A binder for the YlbF family regulator from Anaerostipes sp. 992a faces a mixed chemical problem. The site is largely helical, and its aromatic and aliphatic side chains lie among charged ones, many of them acidic. Covering the greasy groups can pay, but any charge buried along the way needs a partner to replace the water it loses.

Target sequence: MTHRLIDSIKQSDYYRDYQECLKALKKKKDVYERFNQFRRQYYALTKDGQENFSEIEKLQQEYHALLVDTDVVEFMDAEDKVCAVMKDMYDTIAEGLEFDMDFMEG

Starting binder, a 116-residue nanobody: QVQLVESGGGLVQPGGRLRLSCAASGFTFSPTAMQWYRQSPGTERELVAAIRIDSGSTDYGDSVKGRFTISRDNAKTTVYLEMNSLKPEDTATYYCSAHTRTLAYWGRGTQVTVSS

Predicted starting complex, target first:
Amino acid sequence: MTHRLIDSIKQSDYYRDYQECLKALKKKKDVYERFNQFRRQYYALTKDGQENFSEIEKLQQEYHALLVDTDVVEFMDAEDKVCAVMKDMYDTIAEGLEFDMDFMEG
Amino acid sequence: QVQLVESGGGLVQPGGRLRLSCAASGFTFSPTAMQWYRQSPGTERELVAAIRIDSGSTDYGDSVKGRFTISRDNAKTTVYLEMNSLKPEDTATYYCSAHTRTLAYWGRGTQVTVSS
């Protein structure tokens, strides 16, 4: 069952687009390295739900030129689409299993 | 693409009230948190209020606690800032912000002026 689902995702247009965008981004080695530096710093500032709002603003100002690069923008959009599909899939499975979801109210 | 649109700013007398709105659109993956910041000329931006979208948990800057309330409309991805007992010190440009898992976004701001 899980292998069939993975295979279906891998054959999808959104997953192929993700891989193509990643490949294009990796061809720009300096851009790809800077992007990974940005992502590590953003993750560090946002993990555990802590609010480092001023620091995030300063980080994004520092990386402004990177964040408007077409290959970076297209990759982040493609990645968000894959993540959105995965979240929808998990939510559908949770509904189908009829777990008690009363704790989700509010 | 992604847009954050603030509204509801204006001129108000001390002791007055305003309600700011921030309409968020164009997100493929919903924001995890949304915030209000403000900035007066010659100062750094300061956090006014924040709300976590999934839990509804809120946080406030010390200078506005008890006077301002952040809230959300889950159906439309809109957040509000109810501002009561306004003071001249609250005069600033107010900015909406939204954090996603990968990037933070800011709106263009709306001006609030508290003056007699």

All structures here are predicted, and every outcome is computed from them rather than measured. Numbering runs sequentially along each chain and follows no antibody scheme.

At the outset, the binder's CDR1 lies against target Asp80 through Lys87, while its framework gathers around target Phe53 and Glu57. Its CDR3 reaches between these patches toward target Tyr42. Each trial mutates the incumbent, the best design so far.

Trial 1 is p.Thr28Leu + p.Ala104Asn. Judged against the incumbent, this variant's predicted hold on the target is looser. In the starting design, CDR1 Thr28 rests against target Asp80 and Lys81, and the backbone of CDR3 Ala104 hydrogen-bonds to target Gln60. The variant cannot be placed reliably, so its contacts are unknown. Leucine puts grease beside charges and asparagine adds bulk beside a backbone bond; either could be responsible.

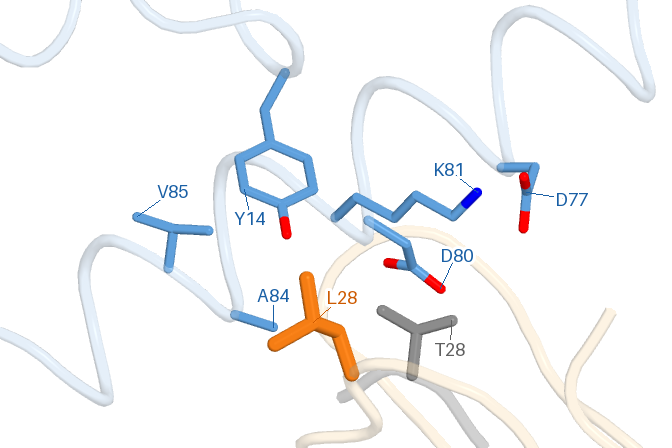
The p.Thr28Leu site near target Asp77, Asp80 and Lys81, with the old side chain gray, the new one orange and target residues blue. Dashes in these pictures mark polar contacts in a single prediction; the discussion ignores those that don't recur across predictions.

Trial 2 is p.Thr102Met. This form of the binder is predicted to grip the target less tightly. Thr102, in CDR3, only grazes target Phe38, Tyr42, Glu79 and Asp80, and methionine leaves no trustworthy pose. Light contact need not mean spare room: a long side chain here may displace the loop.

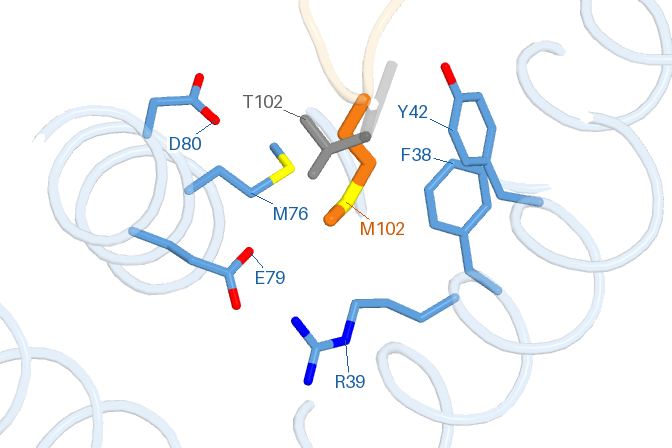
The p.Thr102Met site with target Phe38, Tyr42, Glu79 and Asp80.

Trial 3, p.Thr100Phe + p.Thr102Phe, is annotated as strongly affinity-lowering in the prediction. The incumbent's Thr100 hydrogen-bonds through its backbone to target Tyr42, with Thr102 lightly touching the same residue. Again no dependable pose emerges. Two rings may overcrowd this stretch of CDR3, though their separate effects are unknown.

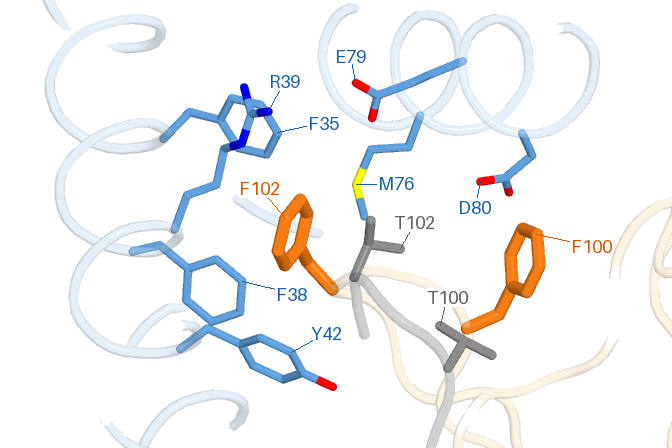
The p.Thr100Phe + p.Thr102Phe sites with target Phe38, Arg39, Tyr42 and Glu79.

Trial 4 is p.Phe29Ala + p.Ala50Asn, which is modelled to bind the target more tightly. In CDR1, Phe29 spans target Asp80, Cys83, Ala84 and Lys87, whereas alanine retains only Asp80. In CDR2, position 50 trades alanine's contact with target Phe53 for asparagine's packing and hydrogen bond with Glu51, whose acidic character suits an amide donor.

Elsewhere, binder His99 exchanges target Ile56 for Thr46, and the Ala104 backbone gains a bond to target Tyr42. Binder Leu47 leaves target Phe53, and Arg101 loses its salt bridge to target Asp80. The binder seems to settle differently, and neither mutation can be credited alone. Both are carried forward in the new incumbent.

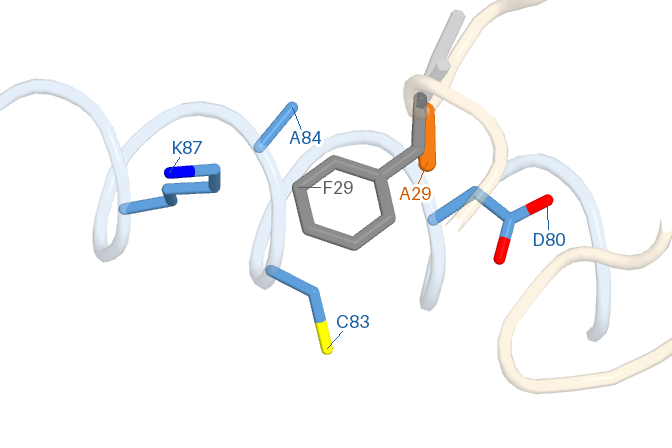
The p.Phe29Ala site with target Asp80, Cys83, Ala84 and Lys87.

Trial 5 is p.Leu103Met. Against the incumbent, its computed hold is neither firmer nor looser. CDR3 Leu103 nestles among target Phe38, Leu67 and Met76, with its backbone bonded to Tyr42. Methionine preserves that bond and the Met76 contact, reaching Gln60 in place of Phe38 and Leu67. A flexible hydrophobe appears to be a fair substitute, but the incumbent keeps leucine.

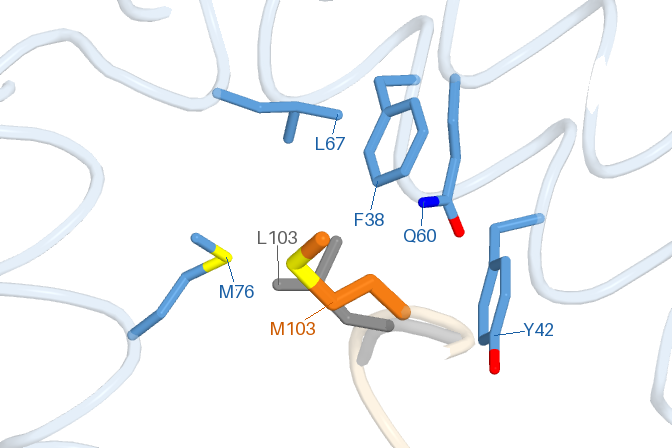
The p.Leu103Met site with target Phe38, Tyr42, Gln60, Leu67 and Met76.

Trial 6 is p.Arg52Met + p.Arg101Ser. This form is expected to grip the target far less tightly. CDR2 Arg52 only brushes target Gly49, and methionine finds no lasting partner. CDR3 Arg101 forms a salt bridge with target Glu79, despite the nearby positive charge of Arg39; serine merely skims Tyr42 and Asp80. Binder Ala29 and His99 also lose contacts, while Arg45 gains packing against target Glu57. Removing two positive charges opposite an acidic surface is a plausible cause, with the shares unresolved.

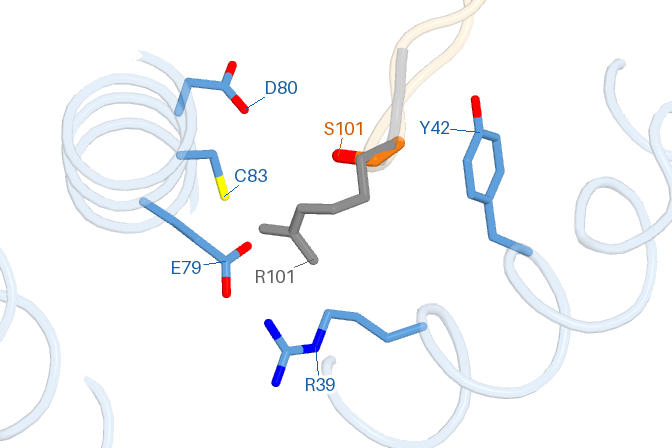
The p.Arg101Ser site with target Arg39, Tyr42, Glu79 and Asp80.

Trial 7, p.Asn50Ala + p.Ala104Asn, is annotated as sharply affinity-lowering by prediction. It removes the amide that bonds to target Glu51 and enlarges Ala104, whose backbone now engages target Tyr42 and Gln60. The resulting pose is too uncertain to read. Suspicion falls on Asn104, shared with the similarly unplaceable variant of trial 1, but it is never tested alone.

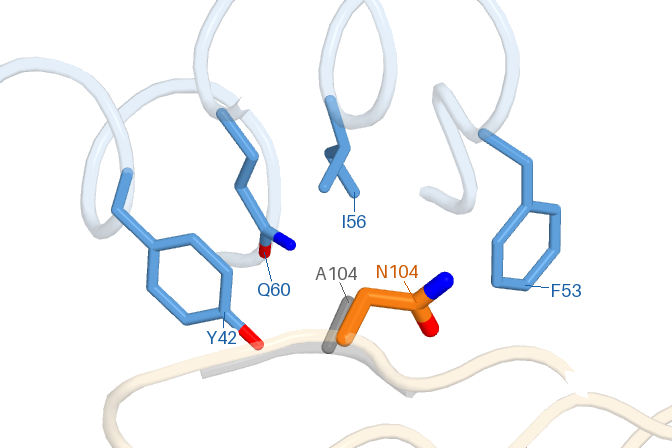
The p.Ala104Asn site with target Tyr42, Phe53, Ile56 and Gln60.

Trial 8 is p.Asp54Asn, modelled to bind about as well as the incumbent. CDR2 Asp54 makes a salt bridge with target Lys87, which the neutral amide barely reaches. Binder Thr28 also loses a hydrogen bond to target Asp77, and His99 its contact with Thr46. The bridge seems to be worth little, perhaps because water competes for it. Aspartate stays.

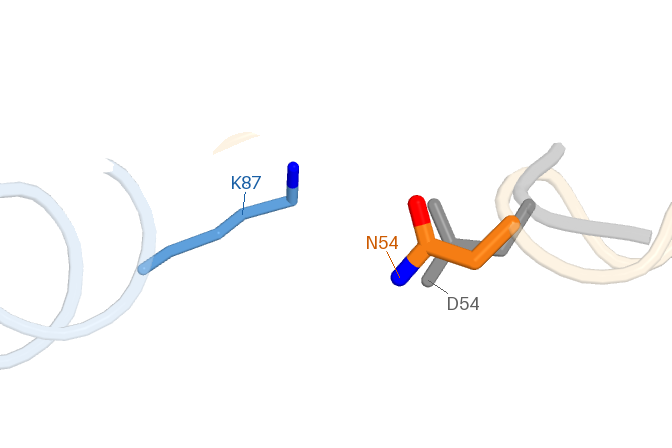
The p.Asp54Asn site with target Lys87.

Trial 9 is p.Ser97His, and its predicted hold is looser than the incumbent's. At the base of CDR3, both serine and histidine make only glancing contact with target Phe53. Binder Arg45 loses its salt bridge to target Glu57, although Trp106 gains a hydrogen bond there and Arg101 regains target Asp80. These mixed changes do not clearly explain the result; the polar ring may disturb its neighbours without adding useful packing.

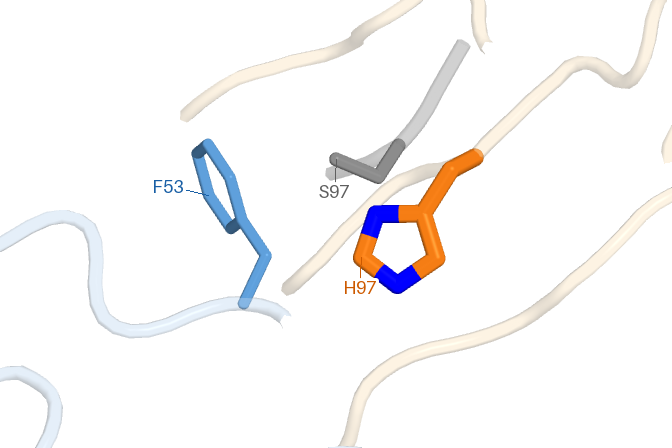
The p.Ser97His site with target Phe53.

Trial 10 is p.Arg101Leu. This form grips less tightly in the model. Leucine escapes the repulsion from target Arg39 but forfeits the Glu79 salt bridge and only grazes Tyr42. Binder Leu47 recovers target Phe53, while His99 loses Thr46. This single mutation suggests that arginine's ion pair outweighs its awkward neighbour, consistent with the serine variant in trial 6.

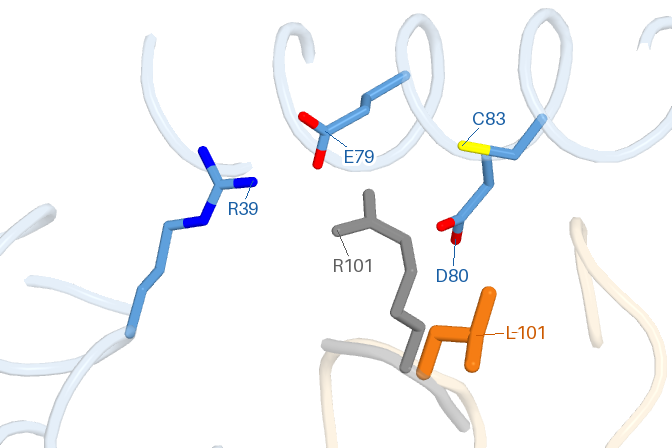
The p.Arg101Leu site with target Arg39, Glu79 and Asp80.

Trial 11, p.Ser97Val, is annotated as affinity-enhancing in the prediction. Where serine scarcely meets target Phe53, valine sits firmly against the ring. Binder Leu103 adds contact with target Gln60, and His99 loses Thr46. A compact, nonpolar side chain apparently supplies the fit that neither serine nor histidine offers. Val97 joins the incumbent.

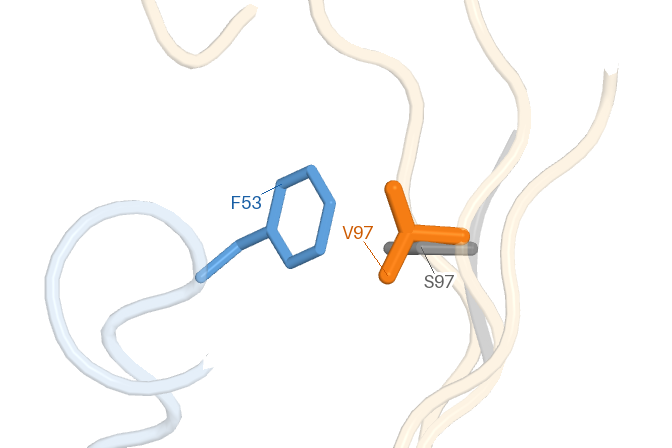
The p.Ser97Val site with target Phe53.

Trial 12 is p.Thr28Val + p.Leu103Phe, computed to bind much more loosely. Val28 still lies against target Asp80 and Lys81 but lacks the hydroxyl for threonine's bond to Asp77. Phe103 keeps the backbone bond to target Tyr42 and contact with Gln60 and Leu67, while losing Phe38 and Met76. Around target Phe53, binder Arg45, Val97 and Trp106 give way to Gln35 and Asn50, and His99 picks up target Ile56. The disturbance thus extends well beyond the mutated positions.

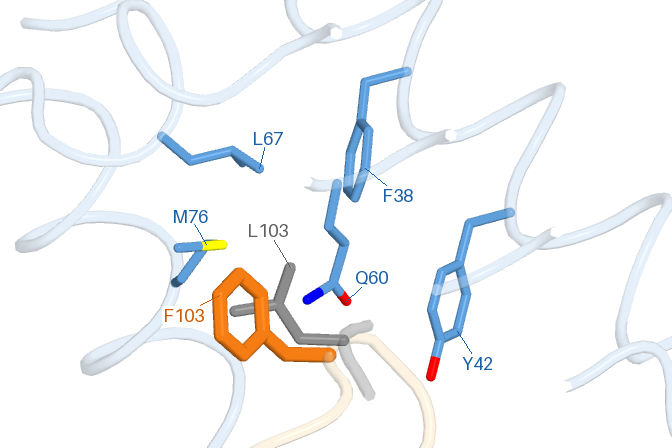
The p.Leu103Phe site with target Phe38, Tyr42, Gln60, Leu67 and Met76.

Trial 13 is p.Thr102Ser + p.Leu103Phe. Relative to the incumbent, its expected hold is looser. Ser102 retains most of threonine's faint contacts, dropping target Asp80. Phe103 again gives up target Phe38 and Met76. The repetition suggests that a rigid ring fits this hydrophobic patch less well than leucine or methionine, although phenylalanine is never tried by itself.

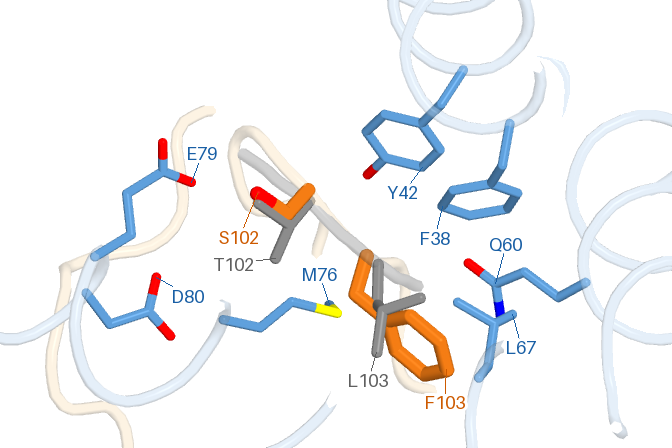
The p.Thr102Ser + p.Leu103Phe sites with target Phe38, Tyr42, Met76 and Glu79.

Trial 14 is p.His99Tyr. This form is predicted to grip the target more tightly. CDR3 His99 lies against target Glu51 and Phe53. Tyrosine keeps Glu51, extends to Ile56 and hydrogen-bonds to the backbone of Phe53. Its longer reach, combining a ring with a hydroxyl, probably suits this junction of nonpolar surface and exposed backbone. Tyr99 is carried forward.

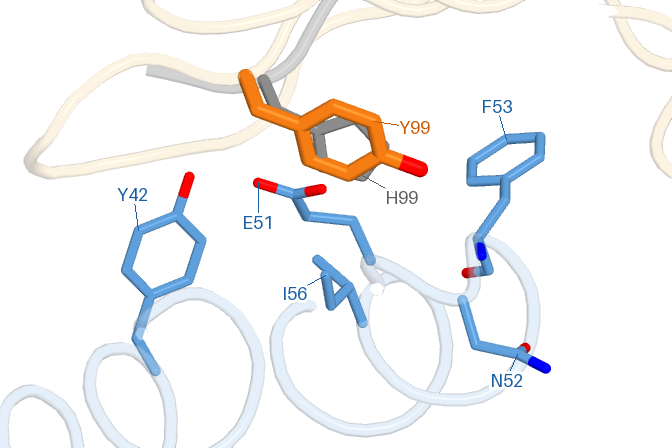
The p.His99Tyr site with target Glu51, Phe53 and Ile56.

Trial 15, p.Ser55Gly, is annotated as affinity-preserving in the model. CDR2 Ser55 has only a marginal contact with target Met104, and glycine has no persistent one. This side chain seems to contribute little, and the incumbent is unchanged.

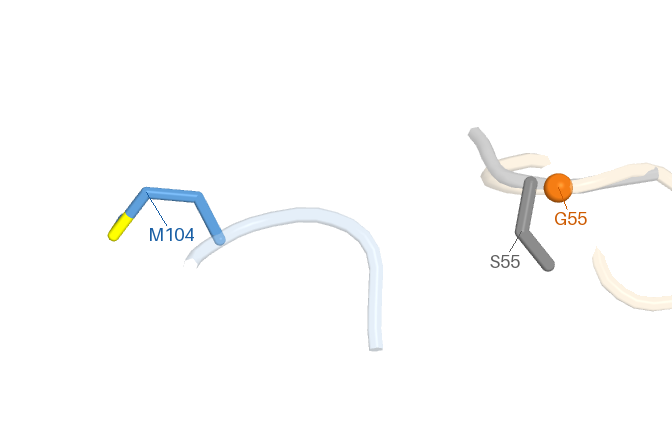
The p.Ser55Gly site with target Met104.

Trial 16 is p.Asn50Tyr, predicted to bind more loosely. In the current incumbent, Asn50 only brushes target Glu51. Tyrosine presses against Gly49 and Glu51, hydrogen-bonding to the former's backbone and to the latter. However, binder Gln35 and Tyr37 lose their bonds to the backbone of target Glu51 and Phe53, respectively. The ring may win its local contacts by pushing this target segment out of a better arrangement. Asparagine stays.

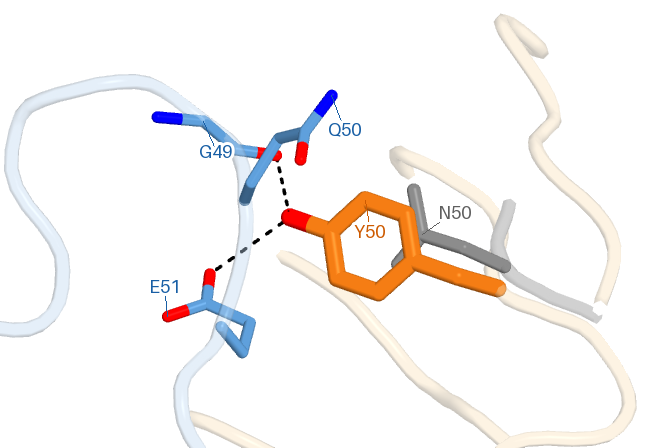
The p.Asn50Tyr site with target Gly49, Gln50 and Glu51.

The best design overall is the incumbent from trial 14, carrying p.Phe29Ala + p.Ala50Asn + p.Ser97Val + p.His99Tyr. Its interface is modelled with confidence, and its predicted binding is far better than that of the starting nanobody.

Final sequence: QVQLVESGGGLVQPGGRLRLSCAASGFTASPTAMQWYRQSPGTERELVANIRIDSGSTDYGDSVKGRFTISRDNAKTTVYLEMNSLKPEDTATYYCVAYTRTLAYWGRGTQVTVSS

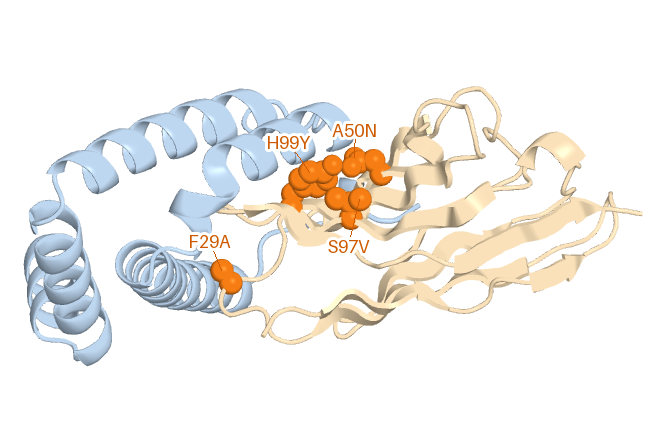
The whole final complex, with the target pale blue, the binder pale orange and side chains that differ from the start as orange spheres.

For this target, the predictions favor a close-fitting cover over Phe53, supplied by binder Tyr37, Arg45, Trp106 and a compact hydrophobe such as valine at 97. They favor hydrogen bonds to the target backbone at Glu51 and Phe53, made by binder Gln35, Tyr37 and a tyrosine at 99. Binder Arg101 should keep its positive charge opposite target Glu79, and Arg45 and Arg52 provide similar pairings with target Glu57 and Glu51.

In CDR3, the favored arrangement has small residues at 100, 102 and 104, with backbone bonds to target Tyr42 and Gln60, and leucine or methionine at 103 beside target Met76. Thr28, Ala29 and Asn50 complete the preferred binder, though their individual contributions remain uncertain, while positions 54 and 55 tolerate the modest changes tried. The predictions argue against methionine at 102, histidine at 97, tyrosine at 50 and leucine at 101. On evidence from paired mutations only, they also discourage phenylalanine at 100, 102 or 103 and asparagine at 104.